# Substitutions in a nanobody against a Bippervirus Acb2/Tad1 hairpin protein

The target is an Acb2/Tad1 hairpin domain-containing protein from Bippervirus, possibly a single domain of it. The site is mostly helical, with hydrophobic patches bordered by charged side chains. The binder is a 113-residue nanobody. All structures and binding effects here, however plausible, are computed rather than measured.

Target sequence: MYSTQQSSEDIQRRFGEVEDDQRVKAYLLAGKVTELAHYLDATLPPGRDKALALTHLEDVLGRGVRALQRGGK

Starting nanobody: QVQLVESGGGLVQPGRSLRLSCAASGYPIKYFSLAWYRQAPGKQRELVASISFTGSTNYADSVKGRFTISRDNGKNTVYLQMNSLKPEDTAVYYCNVYYNPYWGQGTQVTVSS

Modelled complex:
Amino acid sequence: MYSTQQSSEDIQRRFGEVEDDQRVKAYLLAGKVTELAHYLDATLPPGRDKALALTHLEDVLGRGVRALQRGGK
Amino acid sequence: QVQLVESGGGLVQPGRSLRLSCAASGYPIKYFSLAWYRQAPGKQRELVASISFTGSTNYADSVKGRFTISRDNGKNTVYLQMNSLKPEDTAVYYCNVYYNPYWGQGTQVTVSS
Repeated sequence: MYSTQQSSEDIQRRFGEVEDDQRVKAYLLAGKVTELAHYLDATLPPGRDKALALTHLEDVLGRGVRALQRGGK
Repeated sequence: QVQLVESGGGLVQPGRSLRLSCAASGYPIKYFSLAWYRQAPGKQRELVASISFTGSTNYADSVKGRFTISRDNGKNTVYLQMNSLKPEDTAVYYCNVYYNPYWGQGTQVTVSS
């Protein structure tokens, strides 16, 4: 799980280690996450479920990038 | 398509403050996760501070307590408030969305007595 508090130094180290091919995939993934965040924010009524959906979407990005870095291991 | 332009750098004495701006156009910045990075001569670019699209912030240990990243969605701008500047903070500062391999020109910050 990708958490803001535990991962600040880990993010900096891991971001610097993303290879060029994996970096492009991570960038495209982040772009799709941005588009979905926009859709969810515009579509969902305010409340706890909307906030959780956006938080889980942030976790999707973190897990997706980790998968690219680890090559499926 | 979002375009980002960094500004606000300069020459300052140690202990002083600067505020950098990252102005966005073409898409609402609210939905991006963005970060400030810096690169000193002869060194690799490093993450300084980040702000996710949910508003979560992270900082490099070397700047915690001195630098603050913030976002003003109304102005479509991300800021880096840099207090208590040290010579070690001298670098070109870049703003970028997460994992984007393309970099702008950056803004030079020089901290020297």

Numbering runs sequentially along each chain, without an antibody scheme. Of the nanobody's binding loops, CDR1 starts against target Thr34, His38 and Asp41, CDR2 against target Leu54 and Glu58, and CDR3 against target Phe15 and Tyr27. Each step modifies, and is compared with, the reference: the best design so far.

## Step 1: arginine in place of Lys30, leucine in place of Tyr98

Binder Lys30 in CDR1 forms a salt bridge with target Asp41, while Tyr98 in CDR3 only grazes target Tyr27, Ala30 and Leu61. The result is a predicted loss, and the starting design remains the reference. The variant has no reliable placement on the target. Arginine keeps the positive charge but alters its reach and shape; either substitution could be responsible.

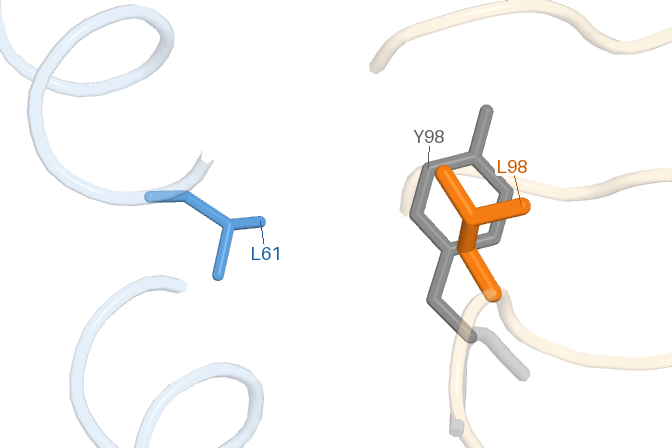
Leucine in place of Tyr98 near target Leu61, with the old side chain gray, the new one orange and the target blue. Dashes in these pictures mark polar contacts in a single prediction; some don't hold up in repeat predictions, and the text doesn't count them.

## Step 2: leucine in place of Tyr27, glycine in place of Pro101

The binder's Tyr27, in CDR1, rests on target Thr34 and His38 and hydrogen-bonds to the histidine. Pro101 in CDR3 lies against the target's Arg23 and Tyr27. A large predicted loss follows, with the new contacts uncertain. Leucine cannot make that hydrogen bond, and glycine may loosen a loop that proline restrained.

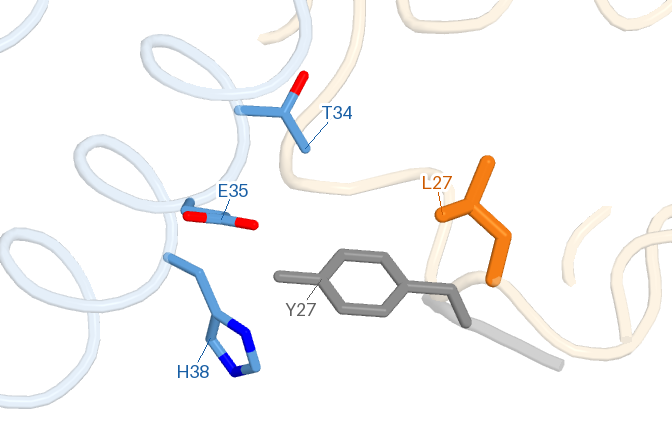
Leucine in place of binder Tyr27, overlaid near target Thr34, Glu35 and His38.

## Step 3: threonine in place of Tyr31, arginine in place of Ser56 and Tyr99, methionine in place of Asn100

In CDR1, Tyr31 covers target Ala37, His38 and Asp41, hydrogen-bonding to Asp41 and, through backbone, to Thr34. Ser56 in CDR2 skims target Thr4 and Glu58. In CDR3, Tyr99 nestles among target Phe15, Ala26, Tyr27 and Val65, and binder Asn100 meets target Tyr27.

The predicted loss is large, and no dependable pose emerges. Plausible costs are the missing ring at position 31 and a charge in the largely nonpolar surroundings of position 99.

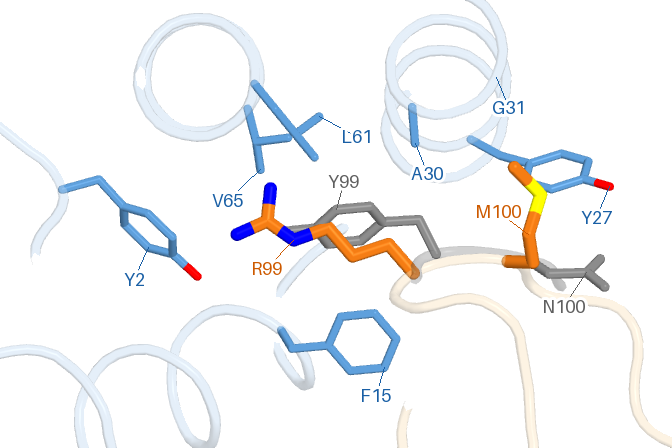
Arginine in place of Tyr99 and methionine in place of Asn100, overlaid near target Phe15, Tyr27 and Val65.

## Step 4: arginine in place of Lys30 and Tyr98, serine in place of Phe32, glutamate in place of Ser56

Phe32 in CDR1 leans on target Thr34, binder Lys30 pairs with target Asp41, and binder Ser56 and Tyr98 make only glancing contacts. Together the substitutions give a predicted loss.

The binder shifts. Its Arg30 and Ser32 just brush the old partners, while Glu56 and Arg98 find no lasting contact. Binder Ser33 and Phe53 gain hydrogen bonds to target Glu58, but binder Tyr27 leaves target His38 and binder Phe53 leaves target Leu57. The new bonds apparently do not repay the lost packing and salt bridge.

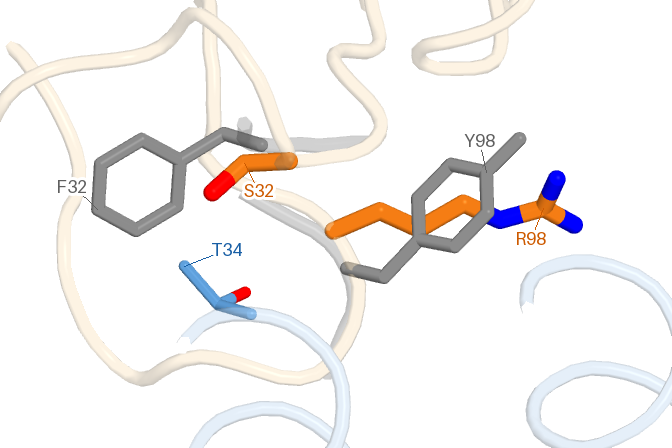
Arginine in place of Tyr98 and serine in place of Phe32, overlaid with target Thr34 shown.

## Step 5: isoleucine in place of Tyr27, asparagine in place of Ser56, glutamine in place of Asn58, phenylalanine in place of Tyr99

Binder Tyr27 bonds to target His38, and binder Tyr99 sits beside target Phe15. In CDR2, Ser56 and Asn58 graze target Thr4, with Asn58 also reaching target Gln5 and Ile11. This set brings a large predicted loss and an unresolved pose. Both tyrosine hydroxyls disappear, as does the ring at position 27, which may matter more than the conservative CDR2 changes.

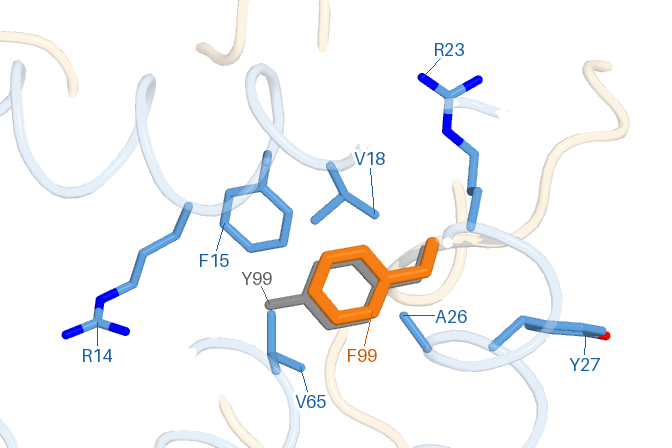
Phenylalanine in place of Tyr99 among target Phe15, Ala26, Tyr27 and Val65.

## Step 6: leucine in place of Ile29, phenylalanine in place of Tyr31, lysine in place of Asn58, valine in place of Pro101

Ile29 in CDR1 has no regular target contact, and binder Asn58 has only light ones. Binder Tyr31 bonds to target Asp41, while binder Pro101 meets target Arg23 and Tyr27. The outcome is a predicted loss, without a trustworthy placement. Phenylalanine retains the ring but lacks a hydroxyl to offer Asp41, one possible cost among several.

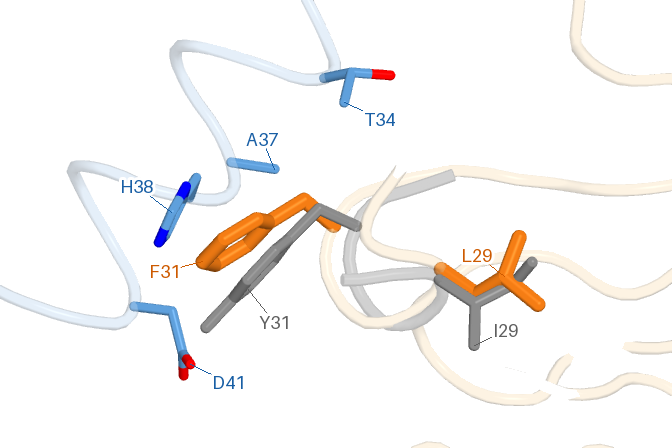
Phenylalanine in place of Tyr31 and leucine in place of Ile29, overlaid near target Thr34, Ala37, His38 and Asp41.

## Step 7: arginine in place of Lys30, serine in place of Phe32, glutamate in place of Ser56, valine in place of Pro101

Binder Lys30, Phe32 and Pro101 engage target Asp41, Thr34 and Tyr27 respectively, and binder Ser56 skirts target Glu58. Here the predicted loss is large, and the geometry is unsettled. Glutamate may be repelled by Glu58. Step 4 shared all but the valine and lost less, which casts suspicion on removing the proline, although that step also changed position 98.

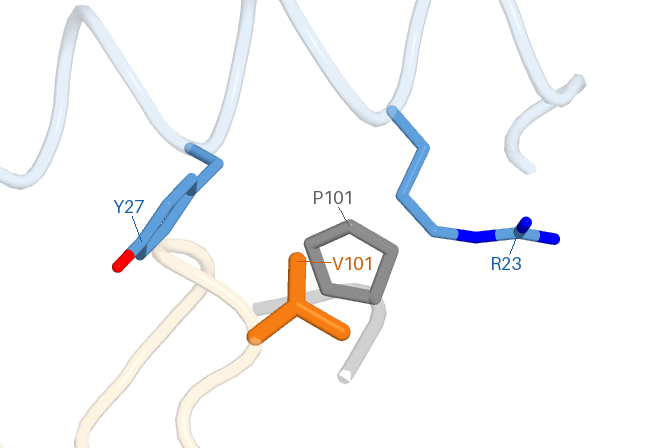
Valine in place of Pro101, overlaid near target Arg23 and Tyr27.

## Step 8: arginine in place of Lys30 and Tyr98

Binder Lys30 supplies the bridge to target Asp41, and binder Tyr98 lies loosely by target Tyr27, Ala30 and Leu61. The pair produces a predicted loss, with no firm pose. Arginine may suit the nonpolar neighborhood of position 98 poorly. However, every variant carrying Arg30 has also lost, so the blame cannot be assigned.

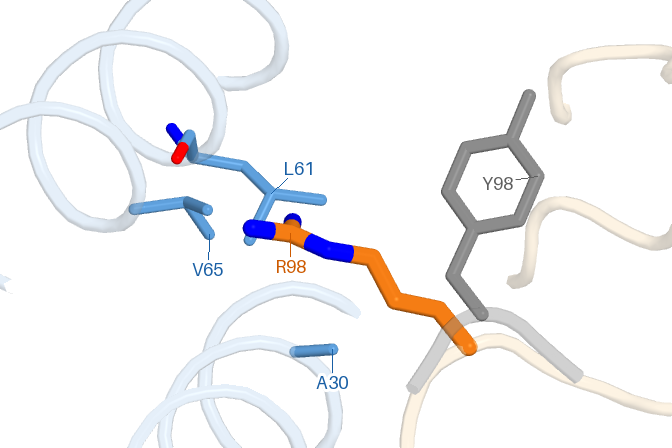
Arginine in place of Tyr98, overlaid near target Ala30, Leu61 and Val65.

## Step 9: leucine in place of Tyr27, methionine in place of Tyr98

Binder Tyr27 contacts target Thr34 and His38, whereas binder Tyr98 hardly reaches the target. A large predicted loss results, and the new contacts cannot be specified. Each aliphatic replacement of Tyr27 has accompanied a large loss, suggesting that its ring or hydroxyl helps seat CDR1.

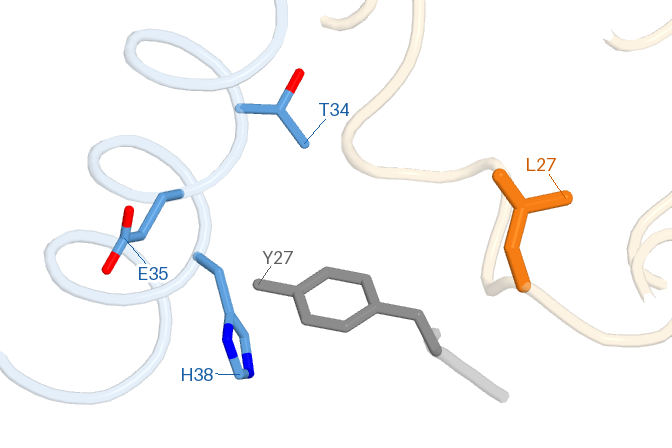
Leucine in place of binder Tyr27 beside target Thr34, Glu35 and His38.

## Step 10: histidine in place of Tyr31, tyrosine in place of Phe32 and Ser52, proline in place of Ser56

Binder Tyr31 and Phe32 hold the helix around target Thr34. In CDR2, Ser52 hydrogen-bonds to target Glu58, which binder Ser56 grazes. The combination yields a large predicted loss and no convincing placement. Tyrosine at position 52 may crowd Glu58, proline may distort the loop, and histidine may fall short of target Asp41.

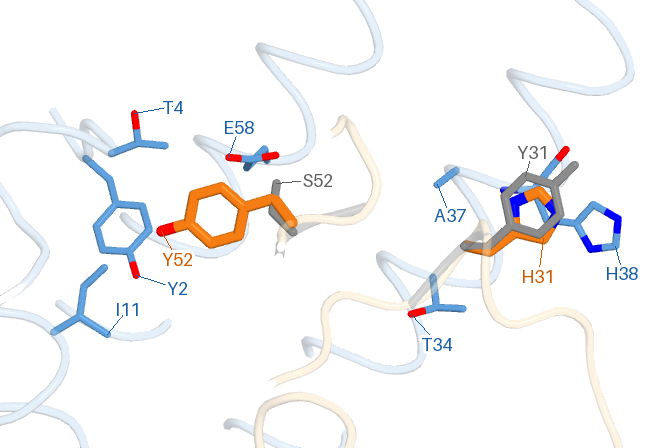
Histidine in place of Tyr31 and tyrosine in place of Ser52, overlaid near target Thr34, His38 and Glu58.

## Step 11: tryptophan in place of Phe53, tyrosine in place of Ser56

Phe53 in CDR2 fits among target Val33, Ala37, Leu54, Leu57 and Glu58, while binder Ser56 sits at the margin. Enlarging both gives a predicted loss, so the starting design is still the reference. The pose is uncertain, but tryptophan may be too bulky for a patch that accommodates phenylalanine.

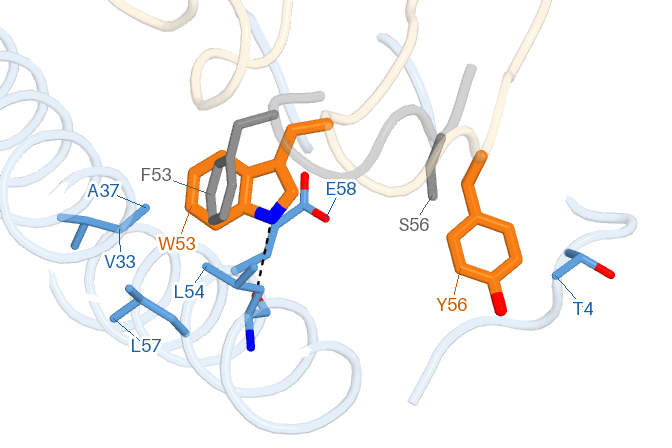
Tryptophan in place of Phe53 and tyrosine in place of Ser56 near target Thr4, Val33, Leu54 and Glu58.

## Step 12: isoleucine in place of Ser50, leucine in place of Tyr98

Ser50 in CDR2 has no stable partner on the target, and binder Tyr98 only brushes target Tyr27, Ala30 and Leu61. The result is a predicted gain, and this variant becomes the reference.

Ile50 now presses against target Ile11 and Phe15, and binder Leu98 also reaches that phenylalanine. Covering this hydrophobic surface with nonpolar side chains probably explains the gain. Leu98 also appeared in the loss at step 1, so it does not ensure improvement. Ile50 may be the main contributor, but it is not tested alone.

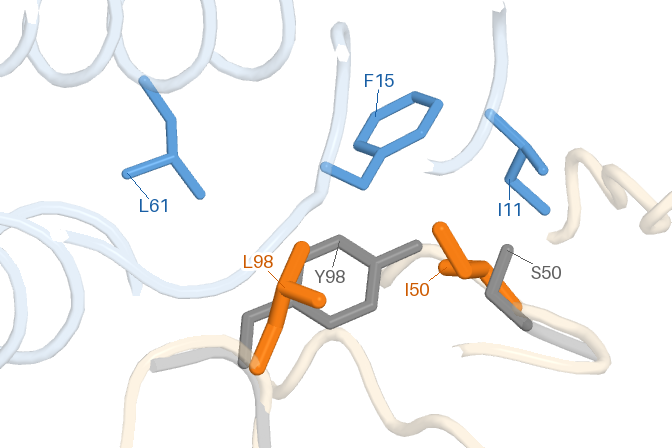
Leucine in place of Tyr98 and isoleucine in place of Ser50 near target Ile11, Phe15 and Leu61.

## Step 13: histidine in place of Phe53, glutamine in place of Asn58, leucine in place of Tyr99, valine in place of Pro101

In the new reference, binder Asn58 lies on target Ile11 and Phe15, and binder Tyr99 on target Val18, Ala26, Leu61 and Val65. Binder Phe53 and Pro101 keep their earlier partners. Replacing them causes a large predicted loss, leaving the pose undetermined. Histidine brings polarity to a hydrophobic patch, and leucine may fill the tyrosine's space poorly.

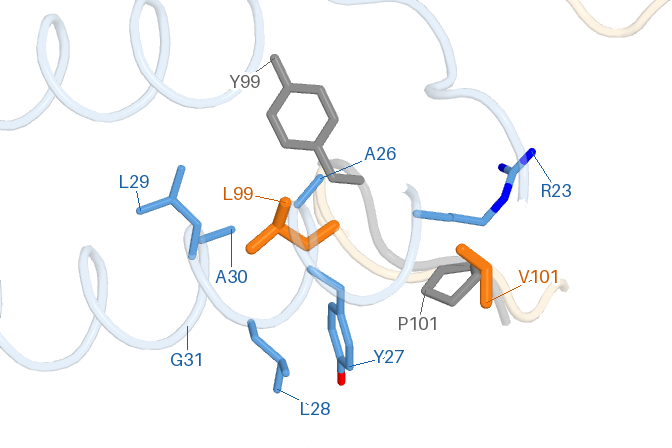
Leucine in place of Tyr99 and valine in place of Pro101, overlaid near target Arg23, Ala26 and Tyr27.

## Step 14: leucine in place of Phe53, aspartate in place of Asn100

Binder Phe53 occupies the patch around target Val33 and Leu57, and binder Asn100 rests on target Tyr27. The variant shows a large predicted loss and cannot be placed reliably. Larger, more polar and aliphatic replacements for Phe53 have now all accompanied losses, suggesting that shape matters alongside hydrophobicity. The new charge at position 100 may also contribute.

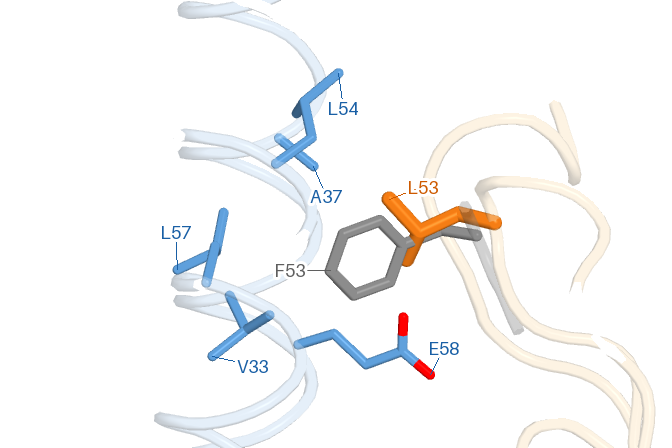
Leucine in place of Phe53, overlaid near target Val33, Ala37, Leu54, Leu57 and Glu58.

## Step 15: serine in place of Phe32 and Asn100, glycine in place of Ser52, leucine in place of Tyr59

Binder Phe32 and Asn100 lie against target Thr34 and Tyr27 respectively. In CDR2, Ser52 bonds to target Glu58, and binder Tyr59 skims target Ile11. A predicted gain follows, and all these substitutions enter the reference.

Ser100 keeps its predecessor's contact, while Ser32, Gly52 and Leu59 touch the target only lightly. Elsewhere, binder Tyr31 settles onto target Thr34, and binder Phe53 and Thr54 gain backbone hydrogen bonds to target Glu58. Binder Leu98 and Tyr99 give up packing against target Phe15 and Val18 respectively. Smaller side chains may let their neighbors approach more closely, although Ser32 also featured in earlier losses, so context seems to matter.

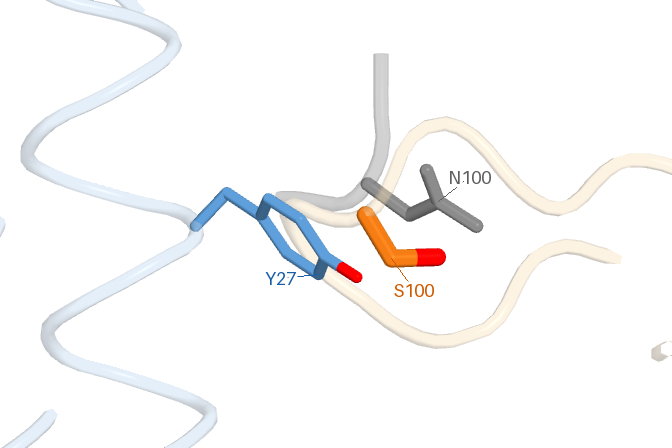
Serine in place of Asn100 beside target Tyr27.

## Step 16: leucine in place of Pro28 and Ile29

Neither of these CDR1 residues makes a persistent target contact. The substitutions bring a predicted gain and are carried forward. The leucines also stay clear of the target, but binder Ser32 gains a hydrogen bond to target Thr34, while binder Asp61 loses its packing against target Ser7. Direct contacts do not explain the gain; removing proline may let the loop settle differently.

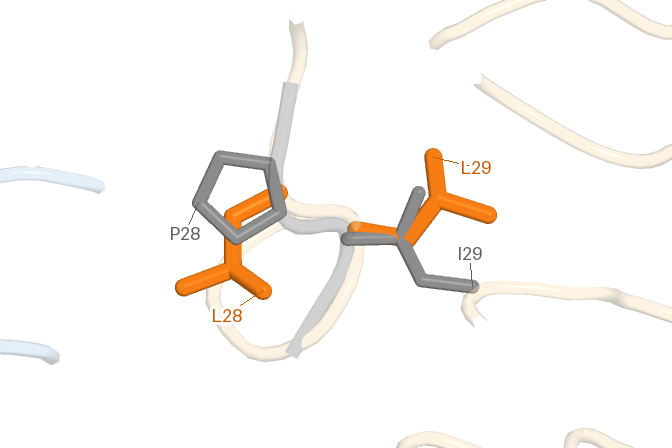
Leucine in place of binder Pro28 and Ile29, with no target residue near enough to draw.

## Step 17: serine in place of Ile50, valine in place of Leu98

Binder Ile50 covers target Ile11 and Phe15, while binder Leu98 now only grazes target Phe15 and Ala30. The predicted loss is large, and the reference stands. Neither new side chain holds a target contact, and the binder adopts a different pose. This supports a hydrophobic anchoring role for Ile50, though positions 50 and 98 again change together.

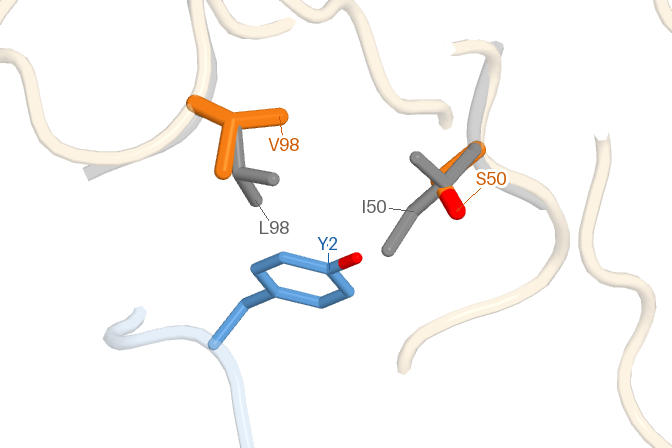
Serine in place of Ile50 and valine in place of Leu98, overlaid with target Tyr2 shown.

## The final design

The best design comes from step 16 and shows a large predicted gain over the start, with a confidently modelled interface. It carries Leu28, Leu29, Ser32, Ile50, Gly52, Leu59, Leu98 and Ser100.

Final nanobody: QVQLVESGGGLVQPGRSLRLSCAASGYLLKYSSLAWYRQAPGKQRELVAIIGFTGSTNLADSVKGRFTISRDNGKNTVYLQMNSLKPEDTAVYYCNVLYSPYWGQGTQVTVSS

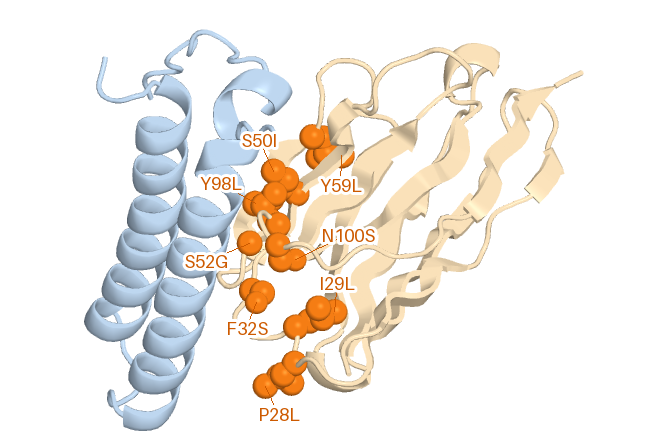
The final complex, with the target pale blue, the binder pale orange and side chains that differ from the start as orange spheres.

## What this target wants

Because substitutions always come in groups, preferences at single positions are inferences. The predictions favor hydrophobic cover for target Ile11 and Phe15, supplied by binder Ile50 and framework Leu47, with binder Asn58 alongside bonding to target Arg14. They also favor the original aromatic side chains: binder Phe53 near target Val33 and Leu57, binder Tyr99 among target Phe15, Ala26, Leu61 and Val65, and binder Tyr31 along target Thr34 to Asp41. Binder Ser100, Pro101 and Tyr102 gather around target Tyr27.

The target's acidic residues call for complementary partners. In the model, binder Lys30 pairs with target Asp41 and framework Arg45 with target Glu17, while binder Phe53, Thr54 and Ser56 hydrogen-bond to target Glu58. Small residues at binder positions 32 and 52 suit this final arrangement.

The predictions disfavor variants with arginine at binder positions 30, 98 or 99, a bulky ring at 52, or a return to serine at 50. They also argue against replacing binder Tyr31, Phe53, Ser56, Asn58, Tyr99 or Pro101, and against an aliphatic replacement for binder Tyr27, even though it is not among the final design's main contacts.